# Design review: a nanobody against holo-[acyl-carrier-protein] synthase

The target was bacterial holo-[acyl-carrier-protein] synthase, and the binder a 125-residue nanobody. Every structure and outcome here comes from prediction, not from measurement.

Target sequence: MVKGVGIDIVSVKRIEKILNTYGYRFIKRILSDSELKELEKKGNTAEFLAGRFAVKEAITKTLDKATPFNQIEIIYNENSKPMVRNFPDIFISISHEKDFAIAVAIRVKI

Starting nanobody: QVQLQESGGGLVQAGGSLRLSCAASGRTYGINSIGWFRQAPGKEREFVAAIKWFAGGTKYVDSVKGRFTISRDNSKNTVYLEMNSLKPEDTAVYYCGASLEPGPLSSSTGSYDYWGQGTQVTVSS

Numbering is sequential along each chain, with no antibody scheme applied. The starting design sat on a largely helical patch of the target. In CDR1, Tyr29 lay against target Tyr24, Ile27, Leu36, Leu39 and Glu40 and hydrogen-bonded to Glu40, which the binder's Arg27 also touched. In CDR2, Phe54 rested on target Glu16, Leu19 and Thr45, while Lys52 and the Ala55 backbone engaged target Asn20. Pro102 in CDR3 met target Tyr22.

Each mutant was made from, and compared with, the best design so far, called the template.

## 1. Ala55→Trp

With Ala55→Trp, the binder was predicted to grip the target less well. Alanine had offered a backbone hydrogen bond to target Asn20, whereas the mutant could not be placed reliably. An indole may be too bulky for this spot.

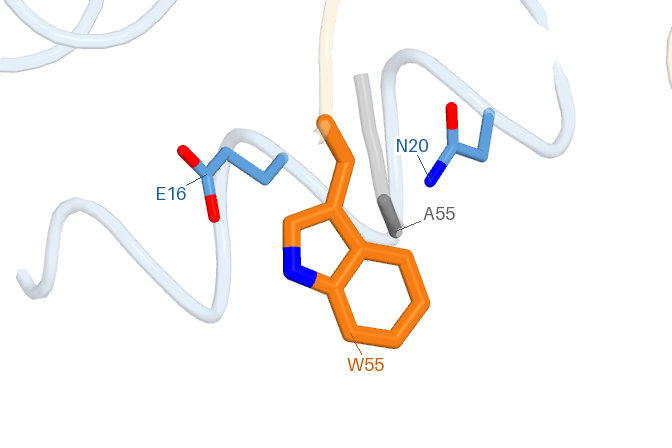
Ala55→Trp beside target Glu16 and Asn20, with the old side chain gray, the new one orange and target residues blue. Only one of the repeated predictions is pictured each time, with dashes for its possible hydrogen bonds; a bond that most other predictions lack is treated as absent in the text.

## 2. Gly30→Tyr/Phe54→Tyr

Gly30→Tyr/Phe54→Tyr appeared to boost predicted binding, and the mutant became the template. Gly30 had made no lasting contact, but Tyr30 lay against target Tyr24. Tyr54 kept phenylalanine's partners, target Glu16, Leu19 and Thr45, while Tyr29 lost target Leu36. The new aromatic pairing is a plausible explanation, although the substitutions were not separated.

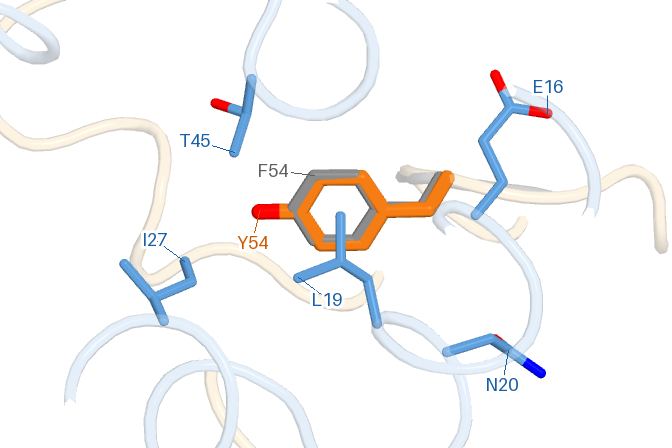
Phe54→Tyr with target Glu16, Leu19, Asn20, Ile27 and Thr45.

## 3. Lys52→Asn

The prediction placed Lys52→Asn level with the template, which was retained. Lysine had leaned on target Asn20, and asparagine hydrogen-bonded to it instead. The two ways of meeting this polar residue seemed roughly equivalent.

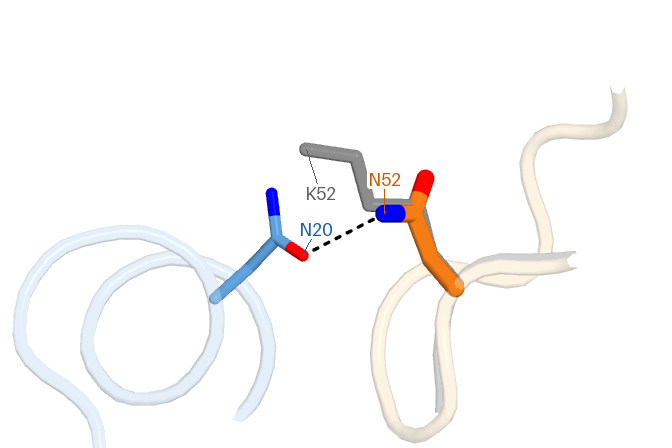
Lys52→Asn beside target Asn20.

## 4. Ile34→Val

With Ile34→Val, the modelled grip was about the same, and the template stood. Neither residue made steady contact with the target, so removing a methyl group probably mattered little.

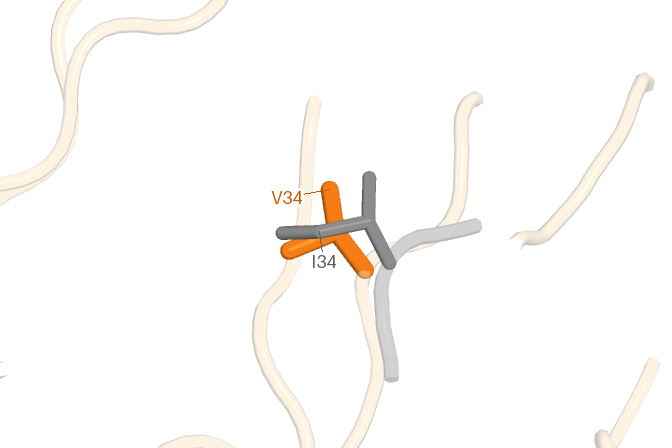
Ile34→Val, with no target residue near enough to draw.

## 5. Ala55→Ser/Glu101→Lys

Ala55→Ser/Glu101→Lys appeared neutral for predicted binding and was not kept. Ala55 had grazed target Glu16 and Asn20, and serine grazed only Asn20. Position 101 in CDR3 had no regular partner with either charge, which may explain why the reversal was tolerated.

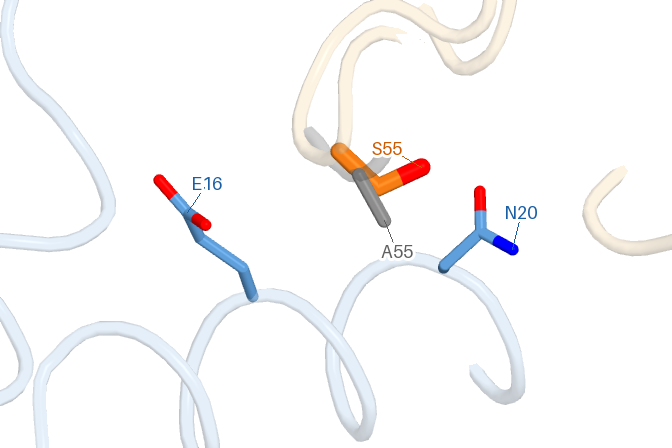
Ala55→Ser near target Glu16 and Asn20.

## 6. Gly26→Ser

Gly26→Ser came out even with the template in computed binding and was set aside. Glycine had not engaged the target, and serine only brushed target Glu40, apparently too lightly to matter.

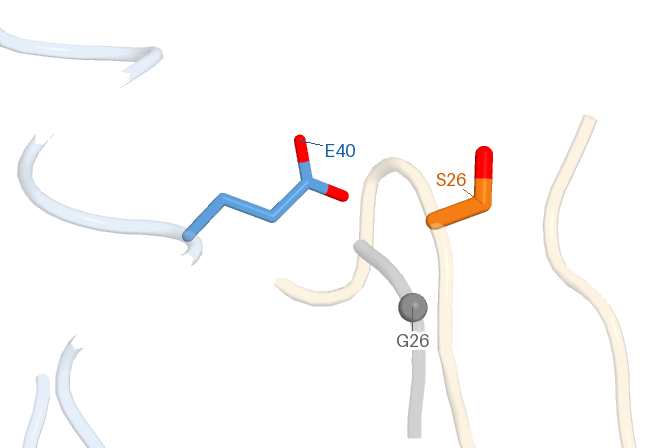
Gly26→Ser near target Glu40.

## 7. Tyr29→Arg

With Tyr29→Arg, the binder was expected to hold the target far more weakly. Tyrosine had contacted target Tyr24, Ile27, Leu39 and Glu40, with a hydrogen bond to the last. The mutant had no dependable binding pose. A flexible, charged chain probably made a poor replacement for a ring among these mostly hydrophobic neighbors.

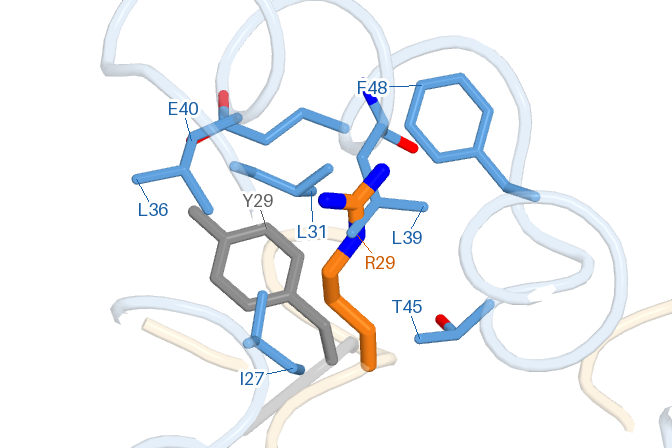
Tyr29→Arg laid onto the template's pose, with target Ile27, Leu31, Leu36, Leu39, Glu40, Thr45 and Phe48.

## 8. Leu100→Thr

Leu100→Thr gave a large boost in predicted binding and was carried forward. Neither residue at this CDR3 position touched the target consistently, and Tyr29 lost its contact with target Ile27. The contacts do not explain the gain, though an effect on loop shape is possible.

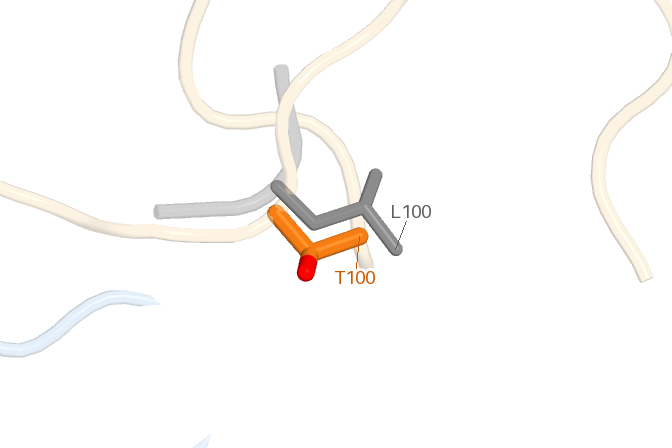
Leu100→Thr, with no target residue close enough to show.

## 9. Asn32→Ser

Modelling put Asn32→Ser on a par with the template, so Asn32 stayed. Asparagine had hydrogen-bonded to the backbone of target Leu19. Serine merely skimmed target Gly23, which Pro102 now also contacted. The hydrogen bond was apparently dispensable, or its loss was offset.

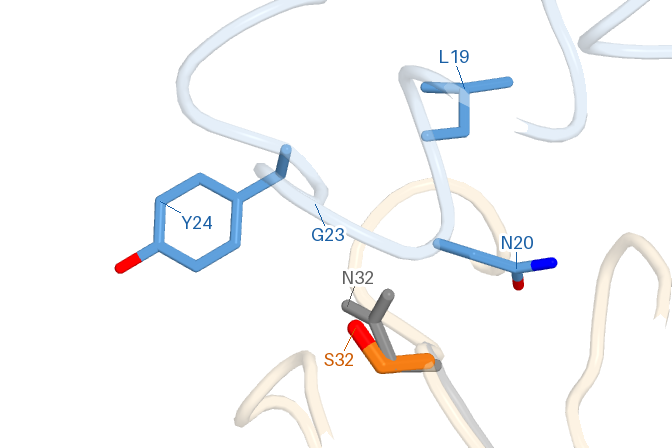
Asn32→Ser with target Leu19, Asn20, Gly23 and Tyr24.

## 10. Tyr30→Asn

With Tyr30→Asn, the predicted grip weakened, and the template was unchanged. Tyrosine had rested on target Tyr24, which the smaller, polar asparagine scarcely reached. Tyr29 regained target Ile27, but Gly103 lost a backbone-to-backbone hydrogen bond with target Asn20. This single substitution suggested that the ring at position 30 was useful.

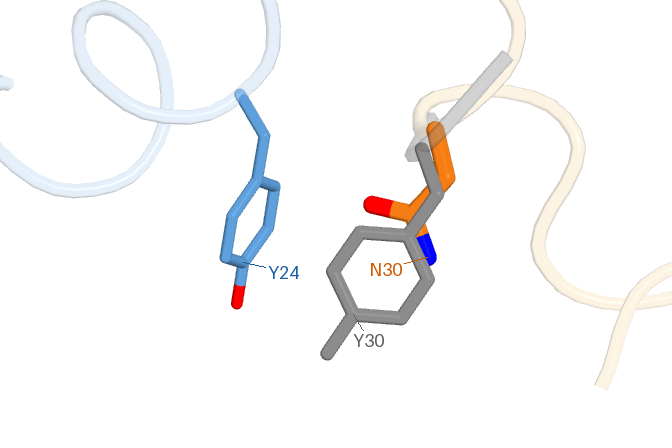
Tyr30→Asn beside target Tyr24.

## 11. Tyr54→Trp/Ala55→Ser

Tyr54→Trp/Ala55→Ser appeared to strengthen modelled binding and became the new template. Tyr54 had covered target Glu16, Leu19 and Thr45. Tryptophan left Glu16, kept the other two and added Ile27, Asn44, Ala46 and Leu49, a more hydrophobic setting suited to an indole. Ser55 only brushed target Asn20, where alanine had made a backbone hydrogen bond.

The Thr28 backbone and Trp53 gained hydrogen bonds to target Asn44, and Tyr29 traded target Leu39 for Ile27. Asn32 and Gly103 lost their bonds to target Leu19 and Asn20, respectively. Since Ser55 had been part of a neutral pair, Trp54 is the likelier contributor, but it was never tested alone.

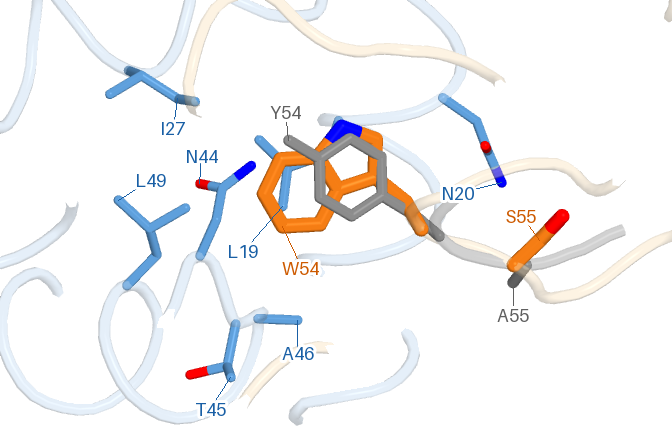
Tyr54→Trp/Ala55→Ser with target Leu19, Asn20, Ile27, Asn44, Thr45, Ala46 and Leu49.

## 12. Tyr29→Arg

In this background, Tyr29→Arg fell far below the template in predicted binding. Tyrosine had contacted target Tyr24, Ile27, Leu36 and Glu40. Arginine kept Tyr24 and Leu36 and replaced the hydrogen bond to Glu40 with a salt bridge, but lost Ile27.

The pose shifted, bringing Lys52 to the backbone of target Asn20 and Trp54 to target Gly23, while Thr28 and Trp53 let go of target Asn44. Charge pairing seemingly could not replace the ring's fit.

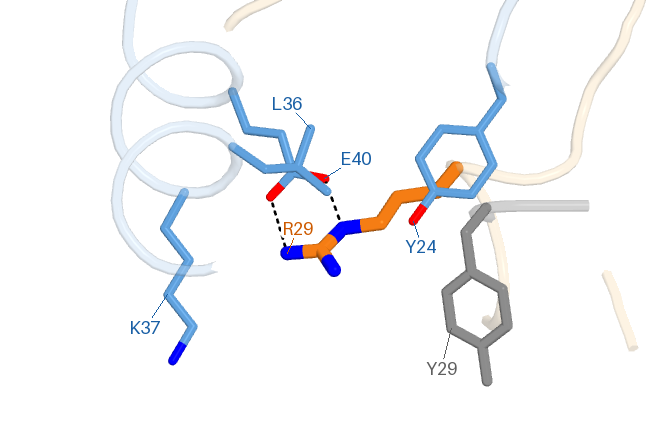
Tyr29→Arg, with the old binder laid onto the new pose, beside target Tyr24, Leu36, Lys37 and Glu40.

## 13. Tyr29→Ser/Tyr30→Leu

With Tyr29→Ser/Tyr30→Leu, the computed grip was much poorer. Ser29 still met target Tyr24 and hydrogen-bonded to Glu40, but missed Ile27 and Leu36. Leu30 lay on target Tyr24, as tyrosine had. Arg27 and Gly103 gained hydrogen bonds to target Tyr24 and Asn20, respectively, while Thr28 and Trp53 lost target Asn44. The substitutions cannot be disentangled, but preserving the bond to Glu40 was evidently not enough.

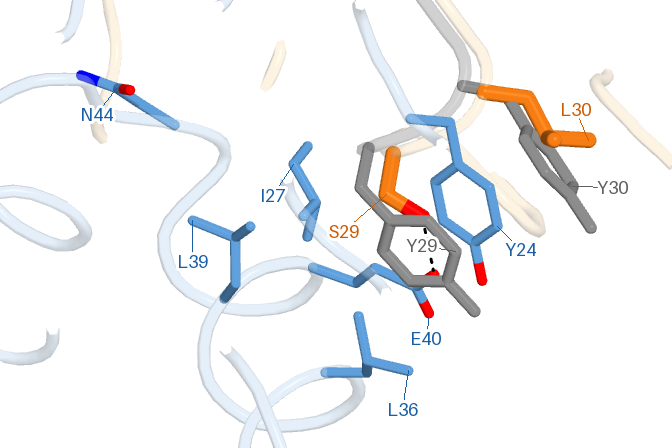
Tyr29→Ser/Tyr30→Leu with target Tyr24, Ile27, Leu36, Leu39, Glu40 and Asn44.

## 14. Tyr30→Lys/Trp53→Arg

Tyr30→Lys/Trp53→Arg severely compromised predicted binding. Lys30 gave up tyrosine's contact with target Tyr24. Trp53 had lain against target Asn44 and bonded to its backbone, whereas arginine just grazed target Glu40, and the binder sat in a different pose. Replacing either ring with a charged chain could have been responsible.

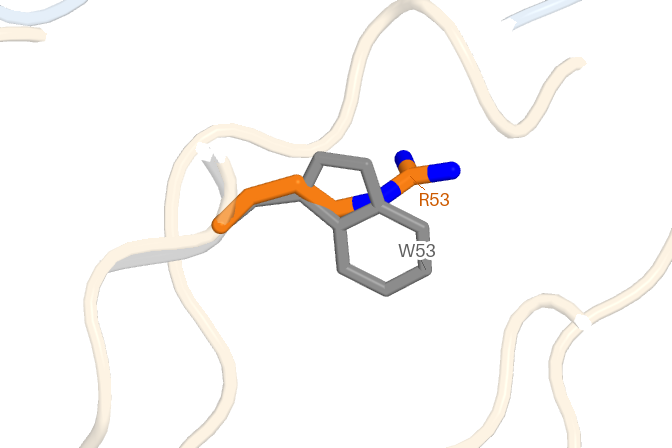
Trp53→Arg, with the old binder laid onto the new pose and no target residue near enough to draw.

## 15. Tyr29→Gly/Gly103→Thr

The models ranked Tyr29→Gly/Gly103→Thr far beneath the template, and no trustworthy pose emerged. Glycine removed the side chain that had spanned target Tyr24, Ile27, Leu36 and Glu40. Gly103 had only skimmed target Asn20. Losing the ring is the more obvious suspect, although threonine could also have strained CDR3.

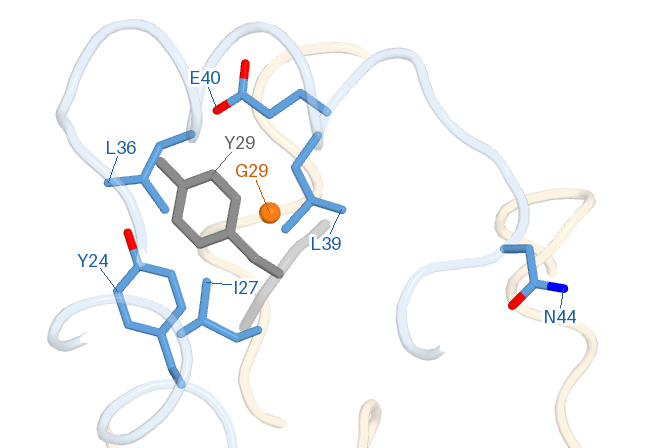
Tyr29→Gly with target Tyr24, Ile27, Leu36, Leu39, Glu40 and Asn44.

## 16. Thr28→Phe/Asn32→Glu

With Thr28→Phe/Asn32→Glu, the binder was predicted to hold far less well. Phe28 lay on target Leu39, Glu40 and Gly43, but lacked threonine's backbone bond to Asn44. Glu32 lost asparagine's faint contacts with target Leu19 and Gly23.

In the shifted pose, Trp54 reached target Gly23 and Asn77 bonded to the backbone of target Gly43, while Tyr29 lost target Ile27 and Trp53 lost target Asn44. Either substitution may have pushed the loops off a better arrangement.

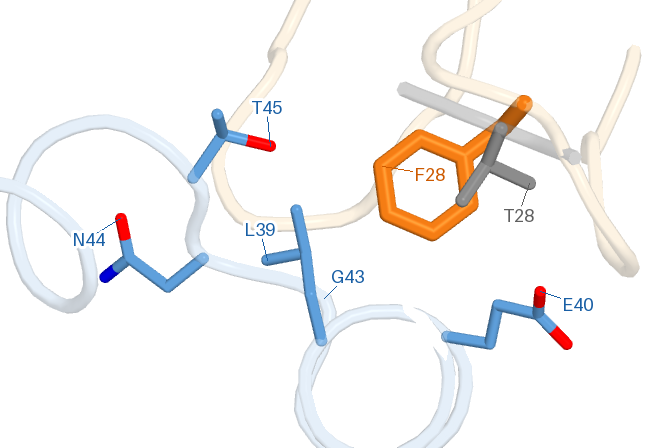
Thr28→Phe with target Leu39, Glu40, Gly43, Asn44 and Thr45.

## 17. Tyr29→Trp

Tyr29→Trp appeared to improve predicted binding and was kept. Tryptophan retained tyrosine's contacts with target Tyr24, Ile27, Leu36 and Glu40, including the hydrogen bond to Glu40, and added Lys28 and Leu39. The larger ring probably filled the site more completely while still offering a hydrogen-bond donor.

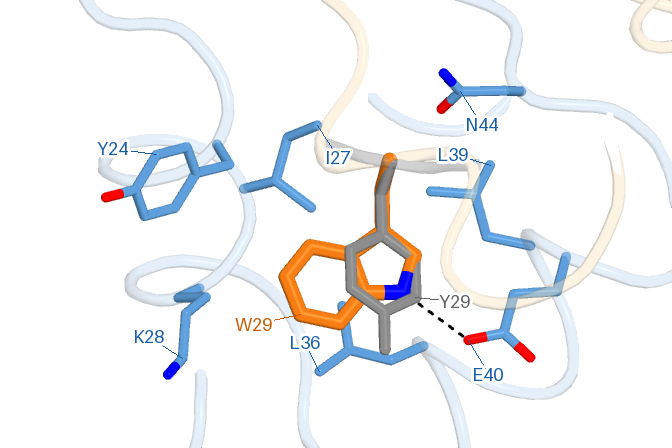
Tyr29→Trp with target Tyr24, Ile27, Lys28, Leu36, Leu39, Glu40 and Asn44.

## The final design and what the target favors

The best design was mutant 17, carrying Tyr29→Trp/Gly30→Tyr/Phe54→Trp/Ala55→Ser/Leu100→Thr relative to the start. Its predicted binding was far better than the starting design's, and its interface was modelled with confidence.

Final nanobody: QVQLQESGGGLVQAGGSLRLSCAASGRTWYINSIGWFRQAPGKEREFVAAIKWWSGGTKYVDSVKGRFTISRDNSKNTVYLEMNSLKPEDTAVYYCGASTEPGPLSSSTGSYDYWGQGTQVTVSS

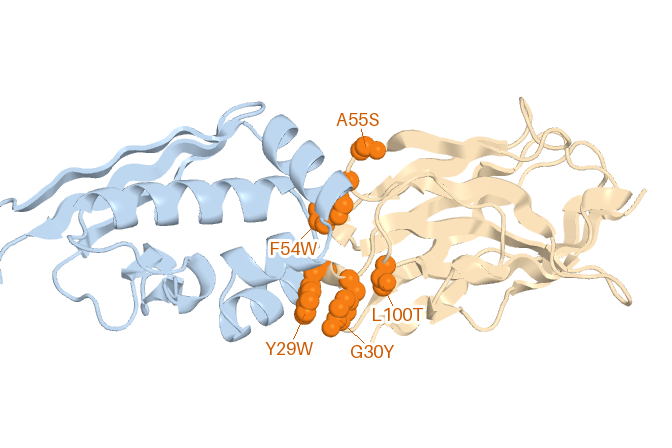
The final complex, with the target pale blue, the binder pale orange and side chains that differ from the start as orange spheres.

The predictions favored large aromatic side chains on two neighboring, mostly hydrophobic patches. Binder position 29 did best with tryptophan, covering the surface from target Tyr24 and Ile27 to Leu36 and Leu39 while hydrogen-bonding to Glu40. Trp54, introduced with Ser55, covered target Leu19, Ile27, Ala46 and Leu49. Position 30 preferred tyrosine to asparagine against target Tyr24.

Target Asn44 served as a polar anchor, hydrogen-bonded by the binder's Thr28 and Trp53 and by framework Asn74 and Asn77. Several of the large predicted losses coincided with Thr28 and Trp53 releasing it. In CDR3, Pro102 rested on target Thr21 and Tyr22, and Thr100 was strongly favored over leucine without any steady contact of its own.

The substitutions tried at binder positions 26, 34 and 52, and serine at 32, made little difference. The predictions argued against arginine at 29 and tryptophan at 55. They also disfavored the pairs that shrank residue 29, put positive charges at 30 and 53, or combined Phe28 with Glu32.